Reshaping a minibinder against a RimI-like acetylase

This site poses a mixed chemical problem: acidic side chains, aromatic rings and exposed backbone groups lie close together, each needing a different kind of partner. The target is a ribosomal protein S18 acetylase RimI-like enzyme from Pseudomonadota. All structures and binding changes here come from computation, not measurement.

Target sequence: MTDLARPYRDTDREDCLRLFDSNSPTYFDQTERPDYEAFLDDGWPYQVIERDGRVVACGGHAIEPDGSASLCWGMVDGSLHRQGVGDALTRARIVAARAAGAKAIRLDTSQLTTGFYERYGFVVQSVIPNGYAPGKDRCEMRLEL

Starting binder: SELRERFKRILPRLAEEFKDAFNFLKRKFGAESVEEIEKEIDKLDEEELEKTLAEVGAVGRFTRRFRELLRENGLGKFVMPQRRNRV

Predicted starting complex, target first:
């Protein structure tokens, strides 16, 4: 409840990379790090949540050419389990997508995390086995708004 | 414009290596070749050109080599973000 998302600033870059690394190798592969670095530099909408002056979650959205929204590069500090920060981040991104006029939200995640998103009404649309790496499936999910 | 010339520059590579993006363009313009697509691109105003490039970026977004192609040709702003999420 006290966790508030705010816009990402360039000074958050190092903290966000640390969050990425804290989720590797379990959720992200280090081969994806250059992709994340490029994303951070591209200036897409991105939000962070701070606790005690440190970024503990980050995630973004993008409006697709068809007007739907996609969630992008959402993560929580790998050492923080079930402490409500992921819920706060996800609700903030849904609010932002709705405010931008989206009628649906899409995301991709691994099979390890689909259960988290199902709580918000996201439904698995497709699964690409090993789509991220051996043993890490790419699950596409969709929420109708 | 610079954007138009950059778009034309990648078309041969789309035709050769990135069939989903090239097929999207063939469908959008009712065209069969790079040359026909180039002529259609010449008809677009700047807003239409950016919209078309955003659509192309979305079609190819899952292939690292496609993303690299866009960035190497000054089209990095059309690299649609990956929908990669842990939470």
């Amino acid at each position: 409840m006290t966790d508030l998302a705010r816009p990402y600033r360039d000074t958050d870059r190092e903290d966000c990379l640390r969050l990425f690394d804290s989720n590797s190798p379990t959720y992200f592969d280090q081969t994806e790090r250059p992709d994340y670095e490029a994303f951070l530099d591209d200036g897409w909408p991105y939000q962070v949540i701070e606790r005690d002056g440190r970024v503990v979650a980050c995630g973004g959205h993008a409006i697709e050419p068809d007007g739907s929204a996609s969630l992008c590069w959402g993560m929580v500090d790998g050492s923080l389990h079930r402490q409500g920060v992921g819920d706060a981040l996800t609700r903030a991104r849904i609010v932002a997508a709705r405010a931008a006029g989206a009628k649906a939200i899409r995301l991709d995640t691994s099979q390890l995390t689909t259960g988290f998103y199902e709580r918000y009404g996201f439904v698995v649309q497709s699964v690409i086995p090993n789509g991220y790496a051996p043993g890490k499936d790419r699950c596409e999910m969709r929420l109708e708004l | 414009s610079e954007l138009r010339e950059r778009f034309k520059r990648i078309l041969p590579r789309l035709a050769e290596e990135f069939k989903d993006a090239f097929n999207f363009l063939k469908r959008k313009f009712g065209a069969e070749s790079v040359e026909e697509i180039e002529k259609e691109i010449d008809k677009l105003d700047e807003e239409e050109l950016e919209k078309t490039l955003a659509e192309v970026g979305a079609v190819g977004r899952f292939t690292r080599r496609f993303r690299e192609l866009l960035r190497e040709n000054g089209l990095g702003k059309f690299v649609m973000p990956q929908r990669r999420n842990r939470v």

The 87-residue binder lays its C-terminal tail, M80 to V87, along the site, while its R61, R64, R67 and R71 pair with target carboxylates. Each mutant is built on and compared with the running best, initially this design.

Binder R84 forms a salt bridge with target E32, hydrogen-bonds to the Y27 and W73 backbones, and rests against F28, W73 and Y132. Would R84H help or hurt the interaction?

Prediction: Neither, really, so arginine stays. Histidine loses the W73 packing but hydrogen-bonds to both E32 and the Y27 backbone, which may make up for the salt bridge.

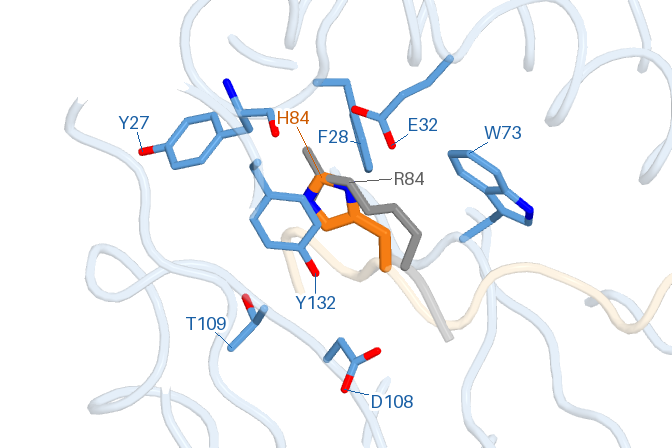
R84H near target Y27, F28, E32 and W73, with the old side chain gray, the new one orange and target residues blue. Throughout, dashed lines are the polar contacts of just the one model drawn; the discussion ignores those that don't recur across predictions.

Binder T63 has no lasting target contact, while R86 hydrogen-bonds to target N23 and lies against Y27, F28 and M75. With T63S and R86L, would the complex be more or less stable?

Prediction: More stable, and this mutant becomes the running best. S63 also lacks a steady partner; L86 gives up the N23 hydrogen bond but keeps the packing. Leucine plausibly suits this largely nonpolar pocket better than a charge does, though neither substitution is tested alone.

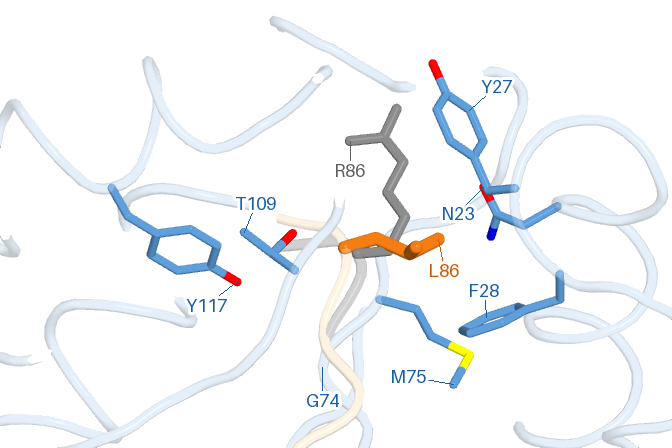
R86L among target N23, Y27, F28 and M75.

Binder R83 pairs with target E64 and D108 and runs alongside S70, L107 and the similarly charged R106. Does R83V strengthen or weaken the complex?

Prediction: Weakens it. Valine still touches S70 and D108, but losing both salt bridges probably outweighs any relief from repulsion by R106.

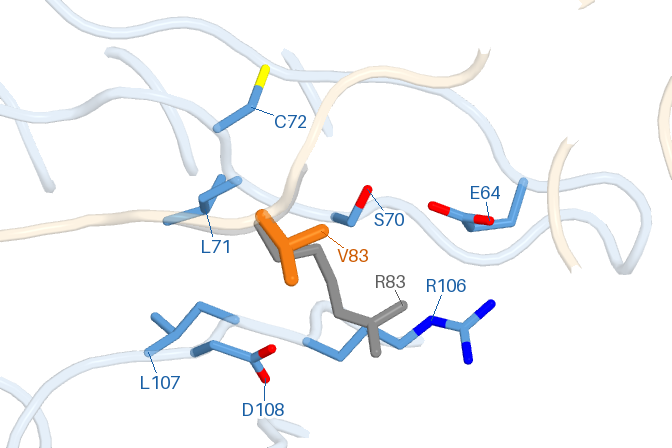
R83V near target E64, S70, R106 and D108.

Binder R71 forms a salt bridge with target D42, and binder V87 sits against target V76, T113 and F116. Would R71Q with V87Q count as affinity maturation?

Prediction: No, modelled affinity erodes. Q71 only grazes D42, while Q87 adds hydrogen bonds, including one to the V76 backbone. The lost charge pair or the cost of burying an amide could be responsible.

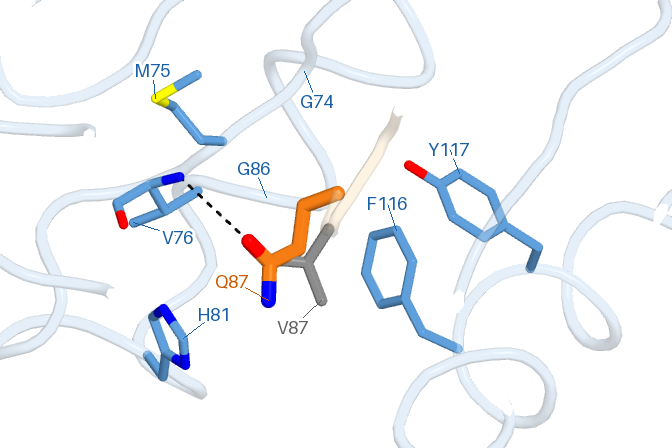
V87Q beside target G74, V76, G86 and F116.

Binder R84 holds target E32 and the Y27 backbone, while binder L86 nestles among target N23, Y27, F28 and M75. Would R84M with L86R help or hurt?

Prediction: Hurt. Methionine keeps the aromatic packing without those polar links, and the restored R86 hydrogen-bonds to target H81. Both the missing links and the returning charge may contribute.

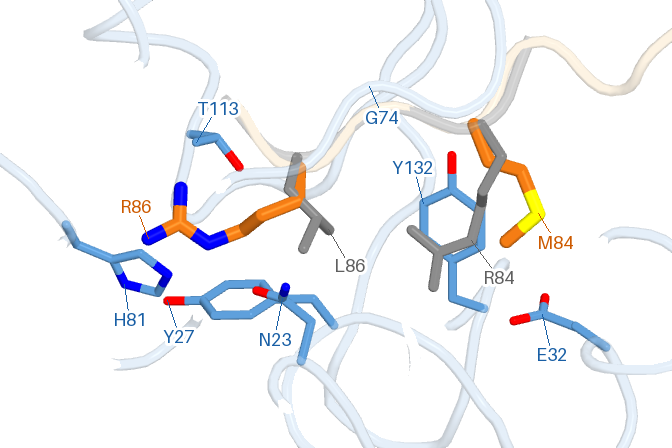
L86R and R84M near target N23, Y27, E32 and H81.

R84L alone replaces the binder arginine that joins target E32 and Y27. Would the complex be more or less stable?

Prediction: Less stable. Leucine touches target F28, W73 and Y132, but its side chain cannot hydrogen-bond. Since histidine is tolerated, polar contacts seem to be the missing ingredient.

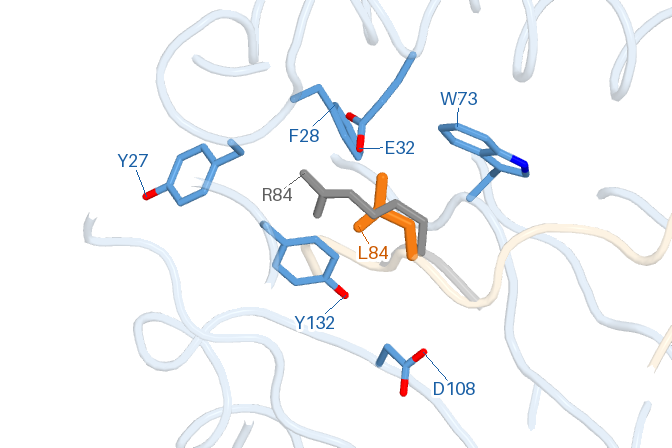
R84L with target Y27, F28, E32 and W73.

R84F puts an aromatic ring at the same binder position, where arginine lies against target F28, W73 and Y132. Does it strengthen or weaken the complex?

Prediction: Weakens it. Phenylalanine meets those rings but bonds to neither E32 nor Y27, suggesting that histidine offers more than a flat shape.

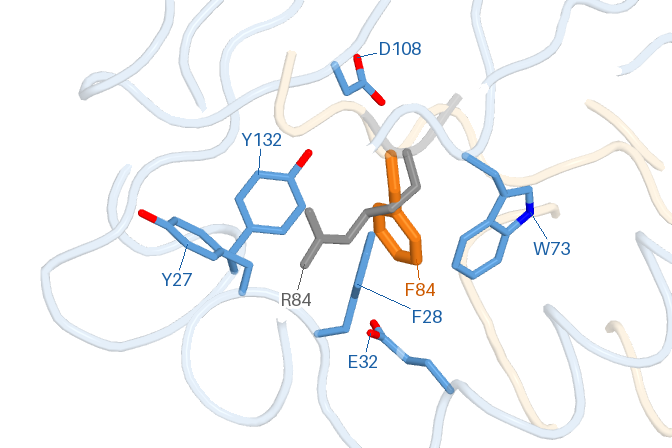
R84F among target F28, E32, W73 and Y132.

In the running best, binder tail residue Q82 hydrogen-bonds to target D35 and leans on W73. Would Q82Y be an affinity-maturing change?

Prediction: No, expected affinity falls. Tyrosine keeps the W73 contact but not the D35 bond, and binder V79 and M80 let go of target W44. The larger ring may unsettle the tail.

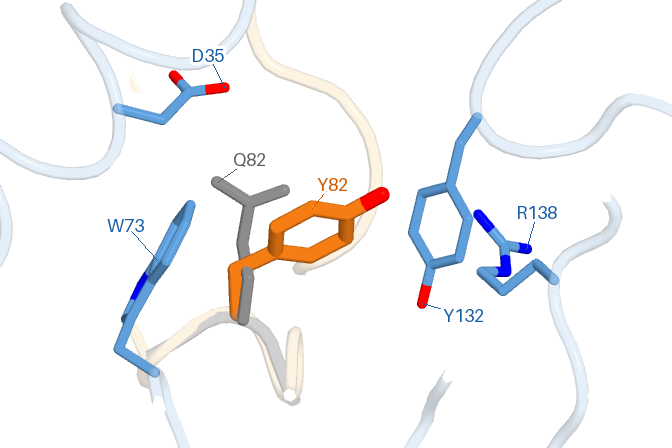
Q82Y near target D35, W73, Y132 and R138.

On the binder's fifth helix, R64 engages target D35 and the T31 backbone, while R71 pairs with target D42. Would R64M with R71Y help or hurt?

Prediction: Hurt. M64 merely touches D35, Y71 hydrogen-bonds to D42, and binder R67 also loses its bridge to D35. Stripping the helix of its salt bridges is a likely cause.

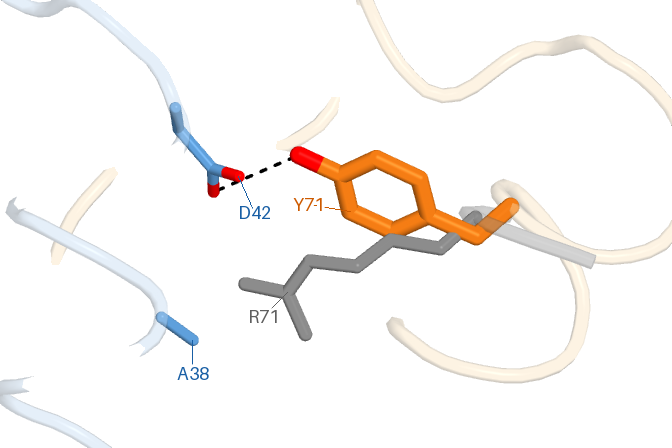
R71Y beside target A38 and D42.

Binder tail residue N85 hydrogen-bonds to target R93 and the backbones of L71 and G74. If N85F went in, would the complex be more or less stable?

Prediction: Less stable. The ring reaches target L89, L107 and Y117, but the added packing apparently cannot replace the amide's hydrogen bonds.

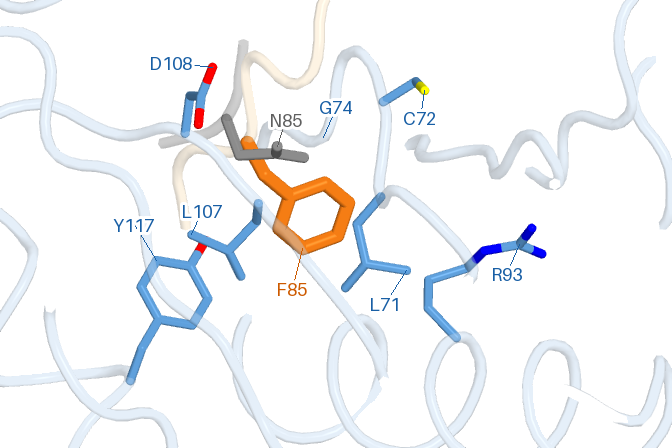
N85F among target L71, G74, R93, L107 and Y117.

Binder P81 sits in a pocket formed by target F39, W44, A62 and C72. Does P81I strengthen or weaken the complex?

Prediction: Weakens it greatly. Isoleucine touches the same residues, so the local contacts do not explain the drop. Binder E55 and A58 lose contact with target P65, hinting that proline's rigid backbone positions the rest of the binder.

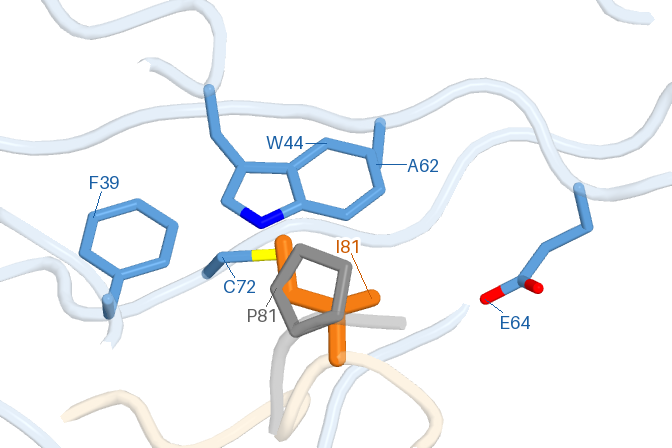
P81I with target F39, W44, A62 and C72.

Binder loop residue F62 rests on target R138, and binder P81 occupies the pocket by target F39 and W44. Would F62W with P81F mature affinity?

Prediction: No, computed affinity declines. W62 adds contacts with target D108 and Y132, and F81 adds target S70. Losing proline may again be costly, although the two effects cannot be separated.

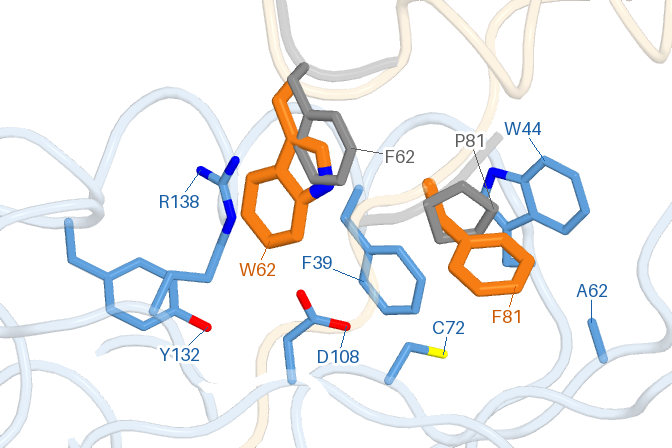
P81F and F62W near target F39, W44, Y132 and R138.

A58, on the binder's fourth helix, touches target P65, while binder L86 lies against target N23, Y27, F28 and M75. Would A58G with L86I help or hurt?

Prediction: Hurt. Glycine loses P65; isoleucine keeps the packing but drops a backbone hydrogen bond to target Y117. A floppier helix or an awkwardly branched side chain could explain it.

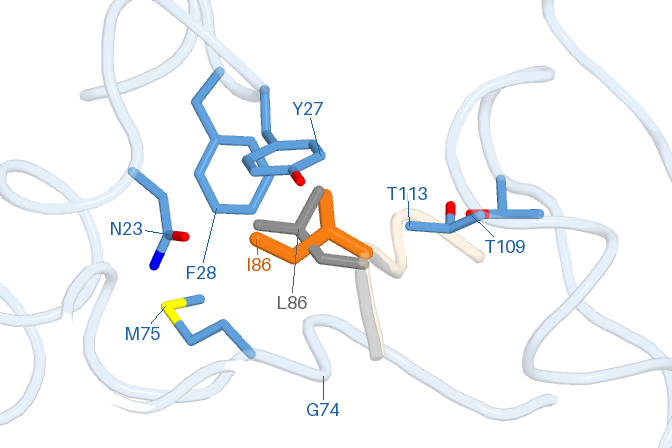
L86I among target N23, Y27, F28 and M75.

Binder loop residue K77 only brushes target W44. With K77S, would the complex be more or less stable?

Prediction: About equally stable, and lysine is retained. Serine makes similarly marginal contact, so this side chain probably contributes little.

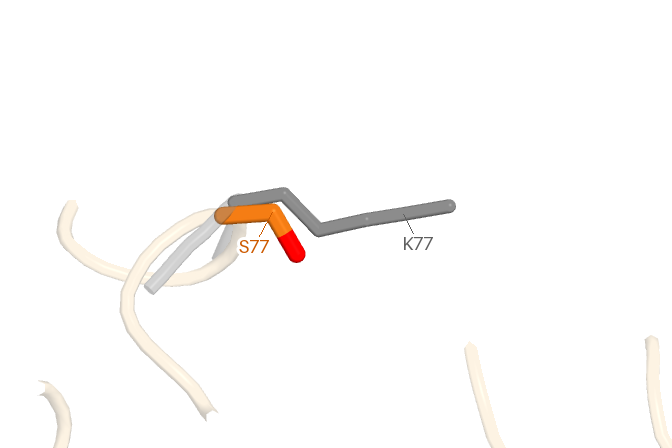
K77S, with no target residue near enough to be drawn.

F62N replaces the binder ring lying on target R138 with a small amide. Does it strengthen or weaken the complex?

Prediction: Strengthens it, and F62N joins T63S and R86L in the running best. N62 scarcely reaches R138, while binder R83 gains a hydrogen bond to target S70 and loses its D108 salt bridge. These contacts offer no clear explanation for the gain.

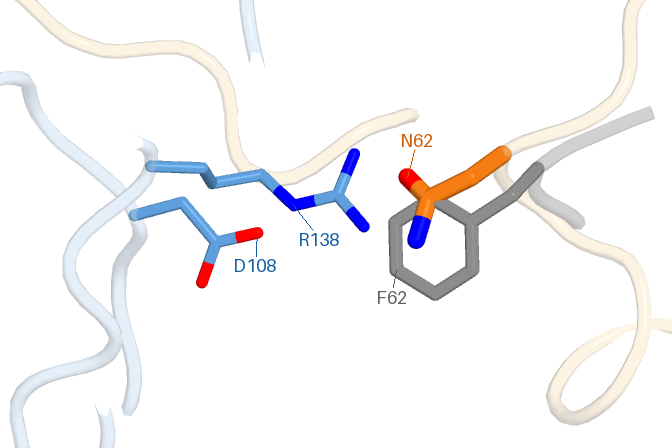
F62N beside target D108 and R138.

Binder R84 still holds target E32 and Y27, and binder L86 still meets target N23, Y27, F28 and M75. Would R84M with L86F be affinity-maturing?

Prediction: No, predicted affinity erodes. Methionine again forfeits the side-chain polar links, and F86 trades N23 and M75 for target T109, S110 and Y132. The ring may fit poorly, but the change at 84 could suffice.

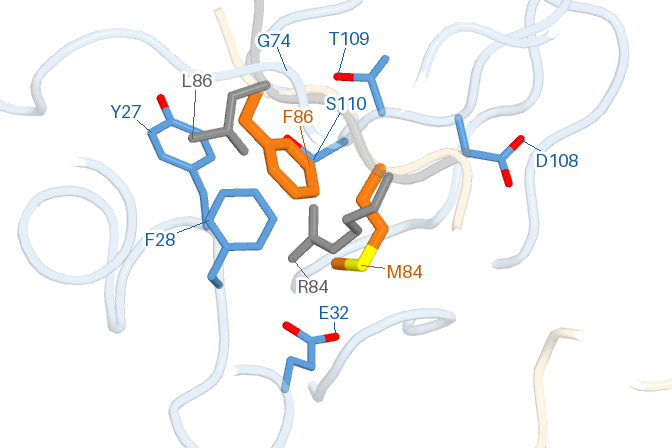
L86F and R84M near target Y27, F28, E32 and S110.

R84F now goes into the binder carrying N62, again removing the arginine bonded to target E32 and Y27. Would it help or hurt here?

Prediction: Hurt. As before, aromatic packing survives and those bonds vanish. No contacts change elsewhere, which supports a local, polar explanation.

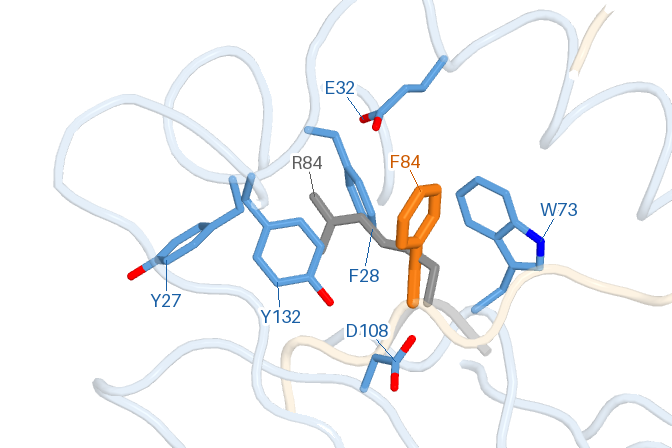
R84F with target Y27, F28, E32 and Y132.

R71Y alone replaces the binder arginine paired with target D42. Would the complex be more or less stable?

Prediction: About equally stable, so the running best stands. Tyrosine's hydrogen bond to D42 seems an adequate replacement. This points to R64M as the liability in the earlier pair, although that mutant lacks F62N.

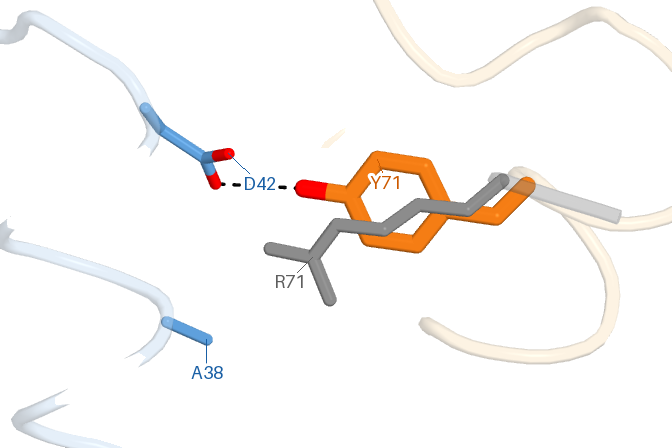
R71Y next to target A38 and D42.

The best design overall carries F62N, T63S and R86L. It is predicted to bind far better than the start, with moderate confidence in its modelled interface.

Final binder: SELRERFKRILPRLAEEFKDAFNFLKRKFGAESVEEIEKEIDKLDEEELEKTLAEVGAVGRNSRRFRELLRENGLGKFVMPQRRNLV

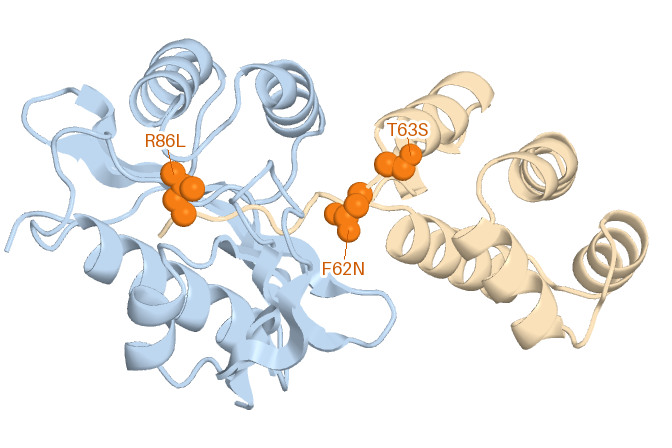
The whole final complex, with the target pale blue, the binder pale orange and side chains changed from the start as orange spheres.

The predictions favor a binder whose tail carries the interface, hydrogen-bonding backbone to backbone with target W73, G74 and D108. Along that tail they favor proline at 81, glutamine over tyrosine at 82, arginine at 83 and asparagine at 85. Binder position 84 calls for a side chain, arginine or histidine, that bonds to target E32 and Y27. Leucine is preferred at 86, though its gain appears only alongside serine at 63.

Outside the tail, they favor asparagine over phenylalanine at binder position 62 and keeping the arginines facing target D35, while 71 tolerates tyrosine and 77 tolerates serine. They argue against replacing the proline or exchanging the tail's polar side chains at 83 to 85 for hydrophobic ones, even where packing increases.